Researcher: The starting design is a nanobody against a toxin from Bacillota, with each chain numbered sequentially rather than by an antibody scheme.

Target: MTVAEILKKVKENISIGNYDIVTTAKNKASRRKYGLTQYDLEDYILSLAATDLYKGPEKDRDYPQEELFIFKKEIIPNVTFYTKLKYKNNQIKILSCHEDEN

Starting nanobody: QVQLVETGGGLVQAGGSLRLSCAASGSTSSIRNMGWFRQAPGKEREFVATIRLRVGYAYYADSVKGRFTISRDNGKNMVYLQMHSLKPEDTAIYYCAAFGRSPYISDEDVDYWGQGTQVTVSS

The predicted pose of the binder on its target:
Amino acid sequence: MTVAEILKKVKENISIGNYDIVTTAKNKASRRKYGLTQYDLEDYILSLAATDLYKGPEKDRDYPQEELFIFKKEIIPNVTFYTKLKYKNNQIKILSCHEDEN
Amino acid sequence: QVQLVETGGGLVQAGGSLRLSCAASGSTSSIRNMGWFRQAPGKEREFVATIRLRVGYAYYADSVKGRFTISRDNGKNMVYLQMHSLKPEDTAIYYCAAFGRSPYISDEDVDYWGQGTQVTVSS
Repeated sequence: MTVAEILKKVKENISIGNYDIVTTAKNKASRRKYGLTQYDLEDYILSLAATDLYKGPEKDRDYPQEELFIFKKEIIPNVTFYTKLKYKNNQIKILSCHEDEN
Repeated sequence: QVQLVETGGGLVQAGGSLRLSCAASGSTSSIRNMGWFRQAPGKEREFVATIRLRVGYAYYADSVKGRFTISRDNGKNMVYLQMHSLKPEDTAIYYCAAFGRSPYISDEDVDYWGQGTQVTVSS
């Protein structure tokens, strides 16, 4: 799957709520730190472009037929978020969406 | 709280074009999406298009994809629906809608409705 194809899938599925954000300590802490709602994160993800791709496609270590894509983009001035996602089971799974520590 | 005013409806021949406008006023800071629904006589109201105001991402019903374009005016509370290649099946009252709580495409999630503008497409 190309970056253009995954972005199309992402944006279509986000628009209808057909996605899941994995609850991790980092994901939760970043939302709390910046006072972000789920809909703020949706808008951020809907703003991603192919030029924001940091890494991918790369194989998921636990599910080698599944591909991971990692994006980095500023969510607010001087704060960059790291978003790791894949398309599986006809929906988008967002494994990471949190402040980039680099 | 929020008032929505549609303009631009009218009578147009099949194959023609029309542009609808919606102005939002009042307590608009909580609105995340705006969009259009339509209702033909004897039919249920149906989704047409939405746009995420902050990021400009547009989403369309399959029946209008490639023919209709939703857009927003930067820094204003205005939304437009440009309609091309109009068909008699597009004849309906078109309603502007605003979403504050949920960005998803259900008329049950709409927080504010306009009064509607008639679009009539003659064959």

How does it sit?

Modeller: All structures and binding effects here are computed, not measured. The nanobody covers a mostly helical site. Its Arg32 in CDR1 and Arg52 and Arg54 in CDR2 form salt bridges with an acidic patch of target Asp40, Glu42 and Asp43. Beside them, binder Tyr57 and Tyr59 rest on the stretch from target Lys11 to Ile16, while CDR3 lies against target Tyr39.

Researcher: The first mutant combines P103L and Y104A in CDR3. Pro103 packs against target Tyr39, and Tyr104 spans target Ser15, Ile16, Gly17 and Tyr39 while hydrogen bonding to Glu42. What happens?

Modeller: The pair is predicted to destabilize the complex greatly, leaving no reliable pose. Alanine gives up the ring and its hydroxyl, and losing proline may loosen the loop, but their effects cannot be separated.

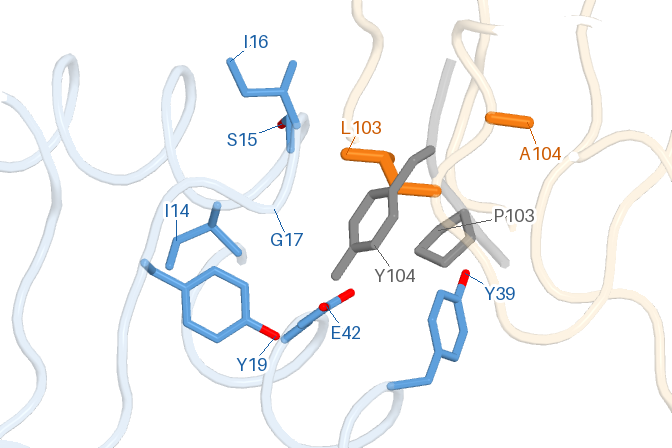
P103L and Y104A near target Ile16, Tyr39 and Glu42, with old side chains in gray, new ones in orange and target residues in blue. Throughout, dashed lines are the polar contacts of just the one model drawn; the description keeps to bonds found in a majority of the models.

Researcher: What about R32L? Binder Arg32 lies against target Tyr39 and pairs with Asp40.

Modeller: That is predicted to weaken binding sharply, and the nanobody's placement becomes uncertain. Leucine could still offer a hydrophobic surface to the tyrosine, but it probably lacks the reach and charge that suit this acidic neighbourhood.

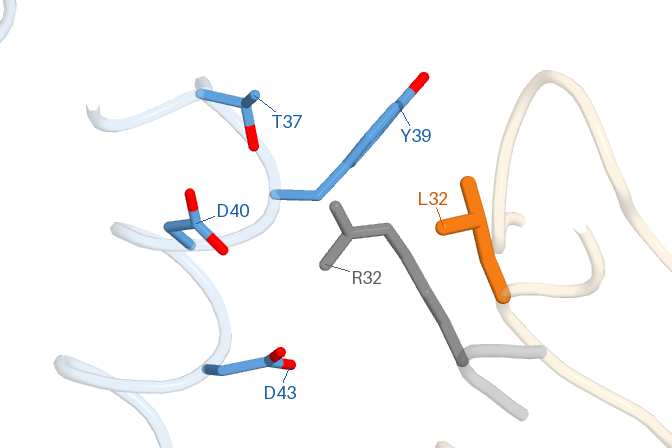
R32L beside target Tyr39, Asp40 and Asp43.

Researcher: Binder Arg54 also forms a salt bridge with target Asp40. How does R54F fare?

Modeller: It is predicted to destabilize the complex severely, with no trustworthy arrangement of the chains. The likely cost is replacing a charged partner with a nonpolar ring that cannot compensate a carboxylate for the water it displaces.

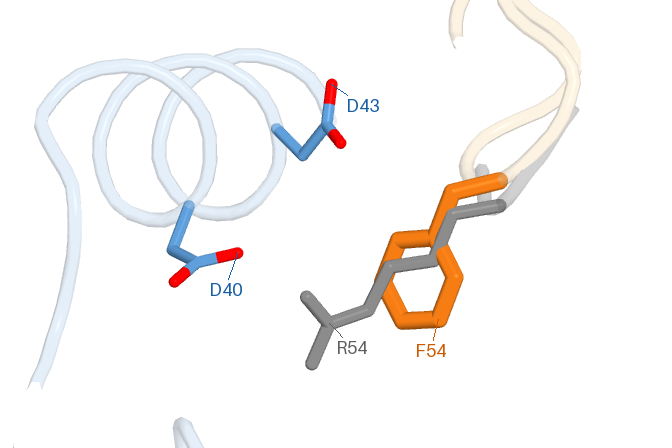
R54F with target Asp40 and Asp43.

Researcher: Take Y104Q alone, at the binder tyrosine that covers target Ser15 to Gly17 and Tyr39 and hydrogen bonds to Glu42.

Modeller: The mutant is predicted to weaken binding greatly and has no dependable pose. Glutamine can donate hydrogen bonds, so that ability alone seems insufficient. Being shorter than tyrosine, it may be unable to cover the surface and reach the glutamate together.

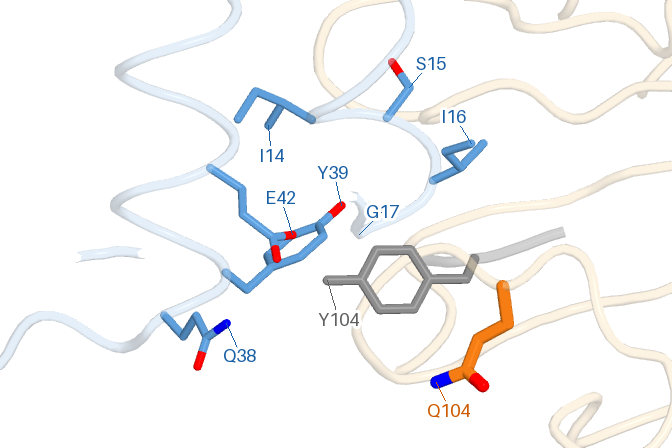
Y104Q among target Ser15, Ile16, Gly17, Tyr39 and Glu42.

Researcher: In CDR2, Tyr57 rests on target Lys11 and Leu46, and Tyr59 on target Ser15 and Ile16. What do Y57P and Y59L do together?

Modeller: They are predicted to destabilize the complex heavily, and no clear binding mode remains. Both broad rings disappear, and proline also restricts the backbone and removes its amide hydrogen. Either mutation could be responsible.

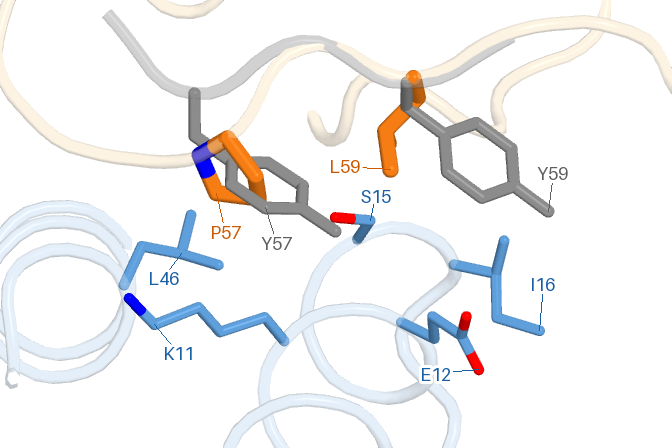
Y57P and Y59L, overlaid on the parent pose, with target Lys11, Ser15, Ile16 and Leu46.

Researcher: And R54D, at the binder arginine that pairs with target Asp40?

Modeller: Reversing the charge is predicted to weaken binding drastically, leaving the pose unresolved. An aspartate would probably be repelled by target Asp40 and nearby Asp43. Together with the phenylalanine result, this suggests that the position needs its positive charge.

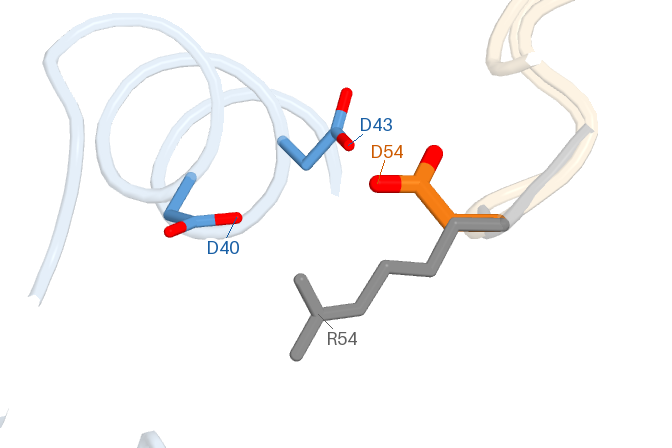
R54D, overlaid on the parent pose, with target Asp40 and Asp43.

Researcher: Next come Y59S and Y104S. Both binder tyrosines touch target Ser15 and Ile16, and Tyr104 also reaches Gly17, Tyr39 and Glu42.

Modeller: This combination is predicted to destabilize the complex markedly, with no convincing pose. Serine keeps a hydroxyl but holds it close to the backbone, so the surface around target Ile16 probably goes uncovered. Each mutation's share is unknown.

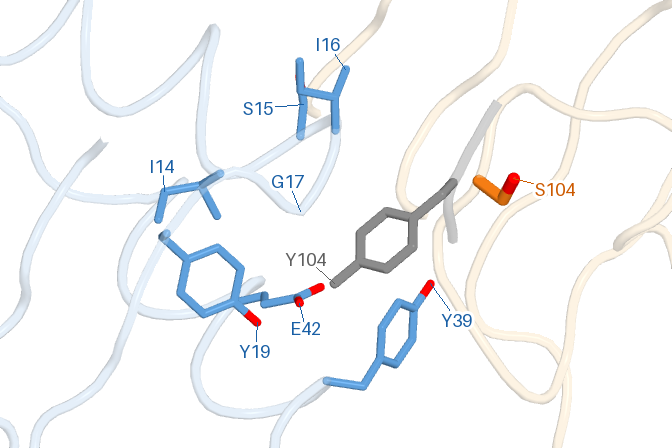
Y104S near target Ser15, Ile16, Tyr39 and Glu42.

Researcher: How about Y57F with S102D? Binder Tyr57 contacts target Lys11 and Leu46, while Ser102 only grazes target Tyr39.

Modeller: They are predicted to weaken binding greatly, and the nanobody cannot be placed with confidence. Phenylalanine keeps the ring, whereas aspartate brings a negative charge toward an acidic site. That makes S102D a plausible cause, though the missing tyrosine hydroxyl could matter too.

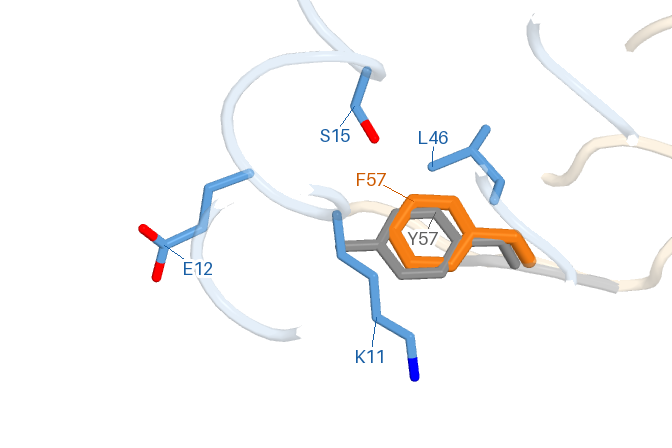
Y57F with target Lys11, Glu12, Ser15 and Leu46.

Researcher: What does Y104R do? The binder tyrosine it replaces lies across target Ser15, Ile16, Gly17 and Tyr39, with its hydrogen bond to Glu42.

Modeller: It is predicted to strengthen binding, and this mutant becomes the parent sequence. Arg104 still packs against target Ile16 and Gly17 and now makes a salt bridge with Glu42, although the Ser15 and Tyr39 contacts go. Arginine seems to supply the reach that glutamine lacks, along with a complementary charge that outweighs the lost packing.

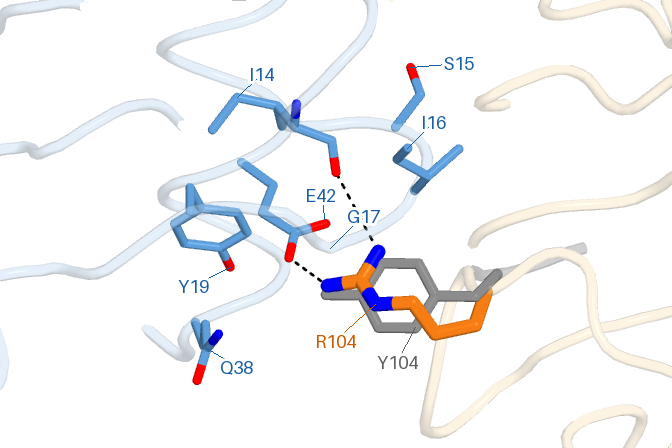
Y104R among target Ser15, Ile16, Gly17 and Glu42.

Researcher: Now add R101S and I105V. In this parent sequence, binder Arg101 has no lasting contact with the target, and Ile105 just brushes target Ile16.

Modeller: The pair is predicted to destabilize the complex substantially. Ser101 grazes target Tyr39, Val105 has no persistent contact, and binder Tyr57 gains a hydrogen bond to the backbone of target Lys11. These contacts do not explain the loss. Arg101 might support the loop or attract the acidic patch from a distance.

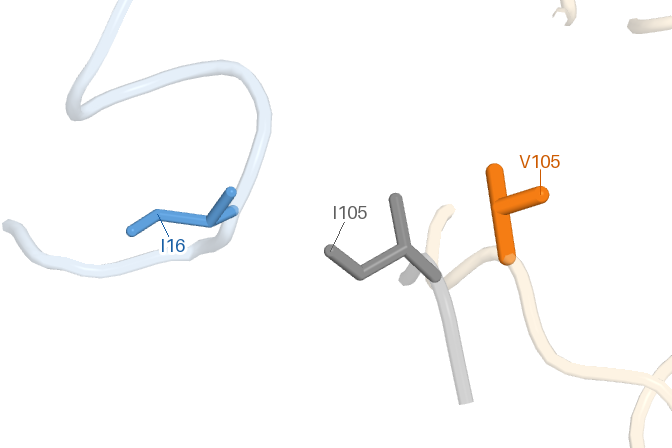
I105V beside target Ile16.

Researcher: Consider V55T with R104L. Binder Val55 sits against target Asp43, and Arg104 touches Ile16 and Gly17 while pairing with Glu42.

Modeller: Together they are predicted to weaken binding sharply, with no credible pose. Threonine is close to valine in shape, while leucine leaves the glutamate without this partner. The other results at 104 point toward R104L, but V55T is not cleared.

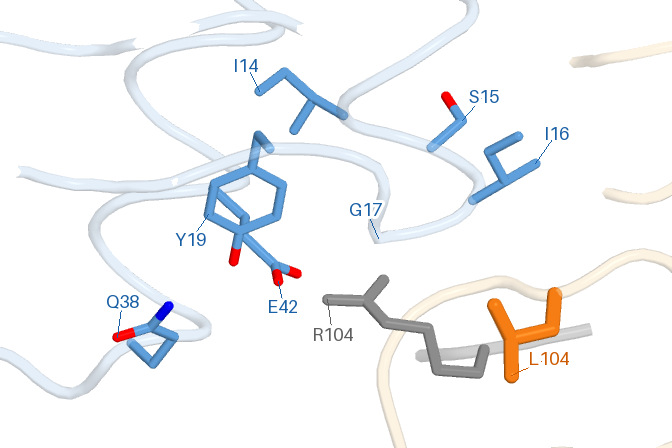
R104L near target Ile16, Gly17 and Glu42.

Researcher: What follows from R32Q and Y57R? Binder Arg32 engages target Tyr39 and Asp40, and Tyr57 lies on Lys11 and Leu46.

Modeller: The mutant is predicted to destabilize the complex severely, and its orientation is uncertain. Glutamine cannot keep the salt bridge, and an arginine at 57 would replace a packing ring with a positive charge near target Lys11. Both could contribute.

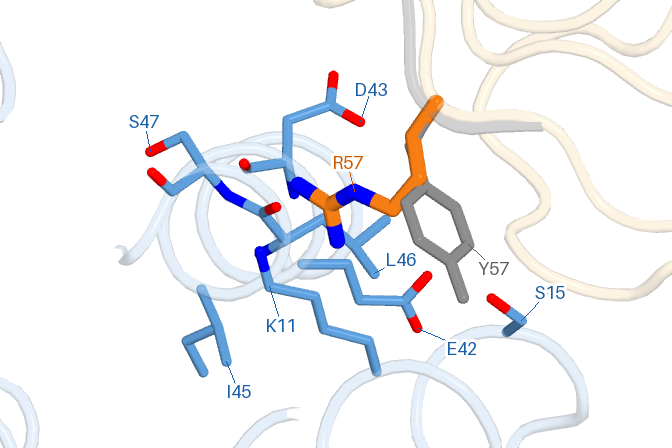
Y57R, overlaid on the parent pose, with target Lys11, Glu42, Asp43 and Leu46.

Researcher: Then there is R52I with R54K. Binder Arg52 pairs with target Glu42 and Asp43 and packs against Tyr39 and Leu46, while Arg54 pairs with Asp40.

Modeller: These are predicted to weaken binding drastically, and no reliable pose emerges. Isoleucine removes a charge from the middle of the acidic patch, which seems the larger disruption. Lysine keeps the charge at 54, but this mutant cannot show whether it would suffice.

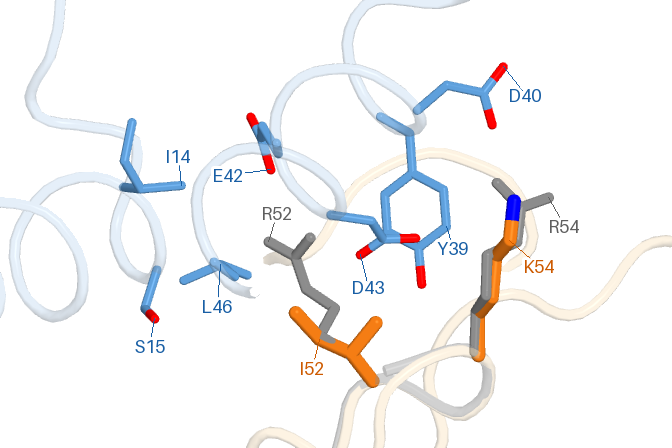
R52I and R54K, overlaid on the parent pose, with target Asp40, Glu42, Asp43 and Leu46.

Researcher: Suppose Y57R comes with R32Y, again replacing the binder's tyrosine on target Lys11 and Leu46 and its arginine on Tyr39 and Asp40.

Modeller: That too is predicted to destabilize the complex greatly, without a well-defined pose. A ring at 32 might stack on target Tyr39, but it offers Asp40 no countercharge. Since both mutants containing Y57R also lose Arg32, its own effect stays unknown.

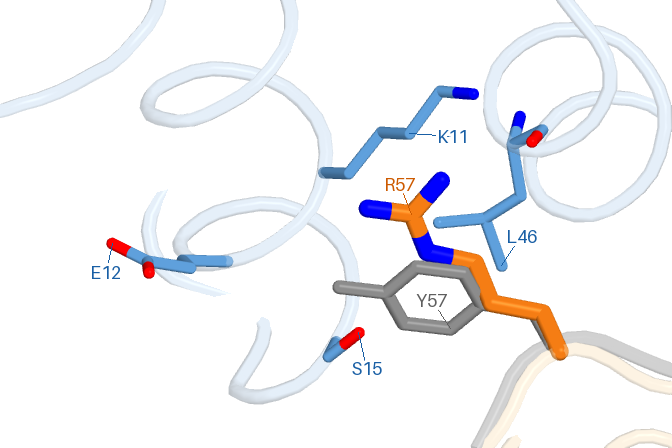
Y57R, overlaid on the parent pose, with target Lys11, Glu12, Ser15 and Leu46.

Researcher: What about N33A with I105V? Binder Asn33 lightly touches target Tyr39, and Ile105 lightly touches Ile16.

Modeller: The combination is predicted to stabilize the complex, so both mutations join Y104R in the parent sequence. Ala33 makes no lasting contact, and Val105 still brushes target Ile16. Elsewhere, binder Ser102 gains a hydrogen bond to target Glu42, while Pro103 stops packing on Tyr39. The smaller side chains may let CDR3 settle differently, though neither can be credited alone. I105V is evidently tolerable here, which casts more suspicion on R101S in the earlier pair.

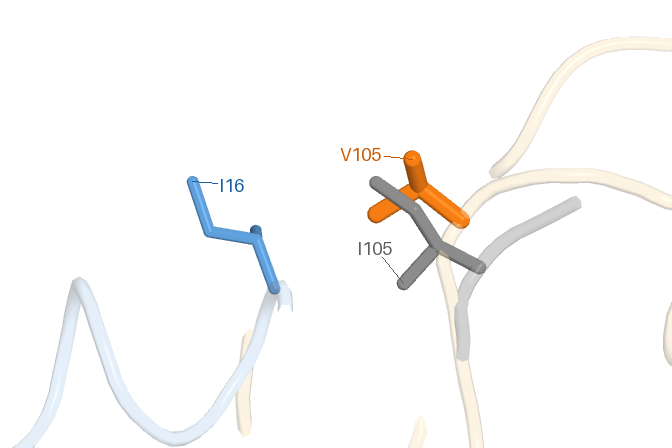
I105V next to target Ile16.

Researcher: And R32D? In the current parent sequence, binder Arg32 packs against target Tyr39, with a backbone hydrogen bond between the two residues.

Modeller: It is predicted to weaken binding greatly. Asp32 holds no stable contact with the target. It is probably too short to lie along Tyr39 and is repelled by Asp40, so arginine seems valuable here even without a salt bridge.

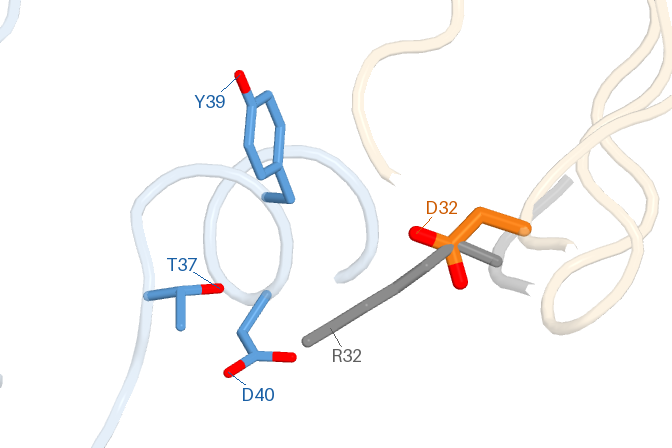
R32D with target Thr37, Tyr39 and Asp40.

Researcher: Which design is best overall?

Modeller: The one carrying N33A, Y104R and I105V. Together they are predicted to strengthen binding greatly over the starting design, with moderate confidence in the modelled interface.

Final nanobody: QVQLVETGGGLVQAGGSLRLSCAASGSTSSIRAMGWFRQAPGKEREFVATIRLRVGYAYYADSVKGRFTISRDNGKNMVYLQMHSLKPEDTAIYYCAAFGRSPRVSDEDVDYWGQGTQVTVSS

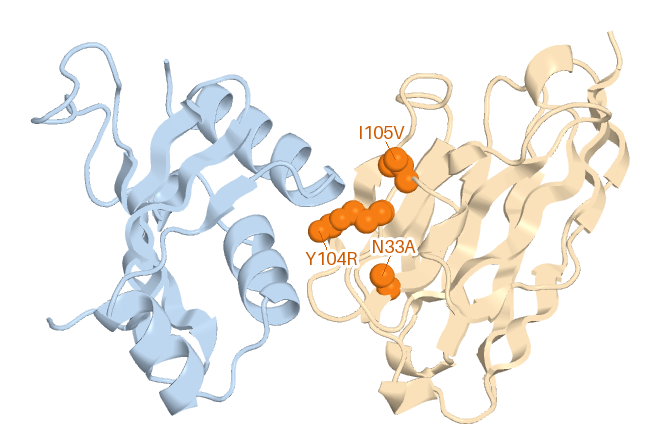
The final complex, with the target in pale blue, the binder in pale orange and side chains that differ from the start as orange spheres.

Researcher: What does this target want from a binder?

Modeller: The predictions favor long, positively charged side chains around its acidic patch. Binder Arg52 pairs with target Glu42 and Asp43, Arg54 with Asp40 and Asp43, and Arg104 with Glu42 while packing on Ile16. Binder Arg32 lies along target Tyr39, and Ser102 adds a hydrogen bond to Glu42.

They also favor keeping binder Val55 against target Asp43, Tyr57 on Lys11 and Leu46, and Tyr59 on Ser15 and Ile16, though these positions change only in double mutants. Small residues suit binder positions 33 and 105 as a pair, and Arg101 seems worth retaining. Avoid acidic or nonpolar replacements at 32 and 54, and short, uncharged side chains at 104.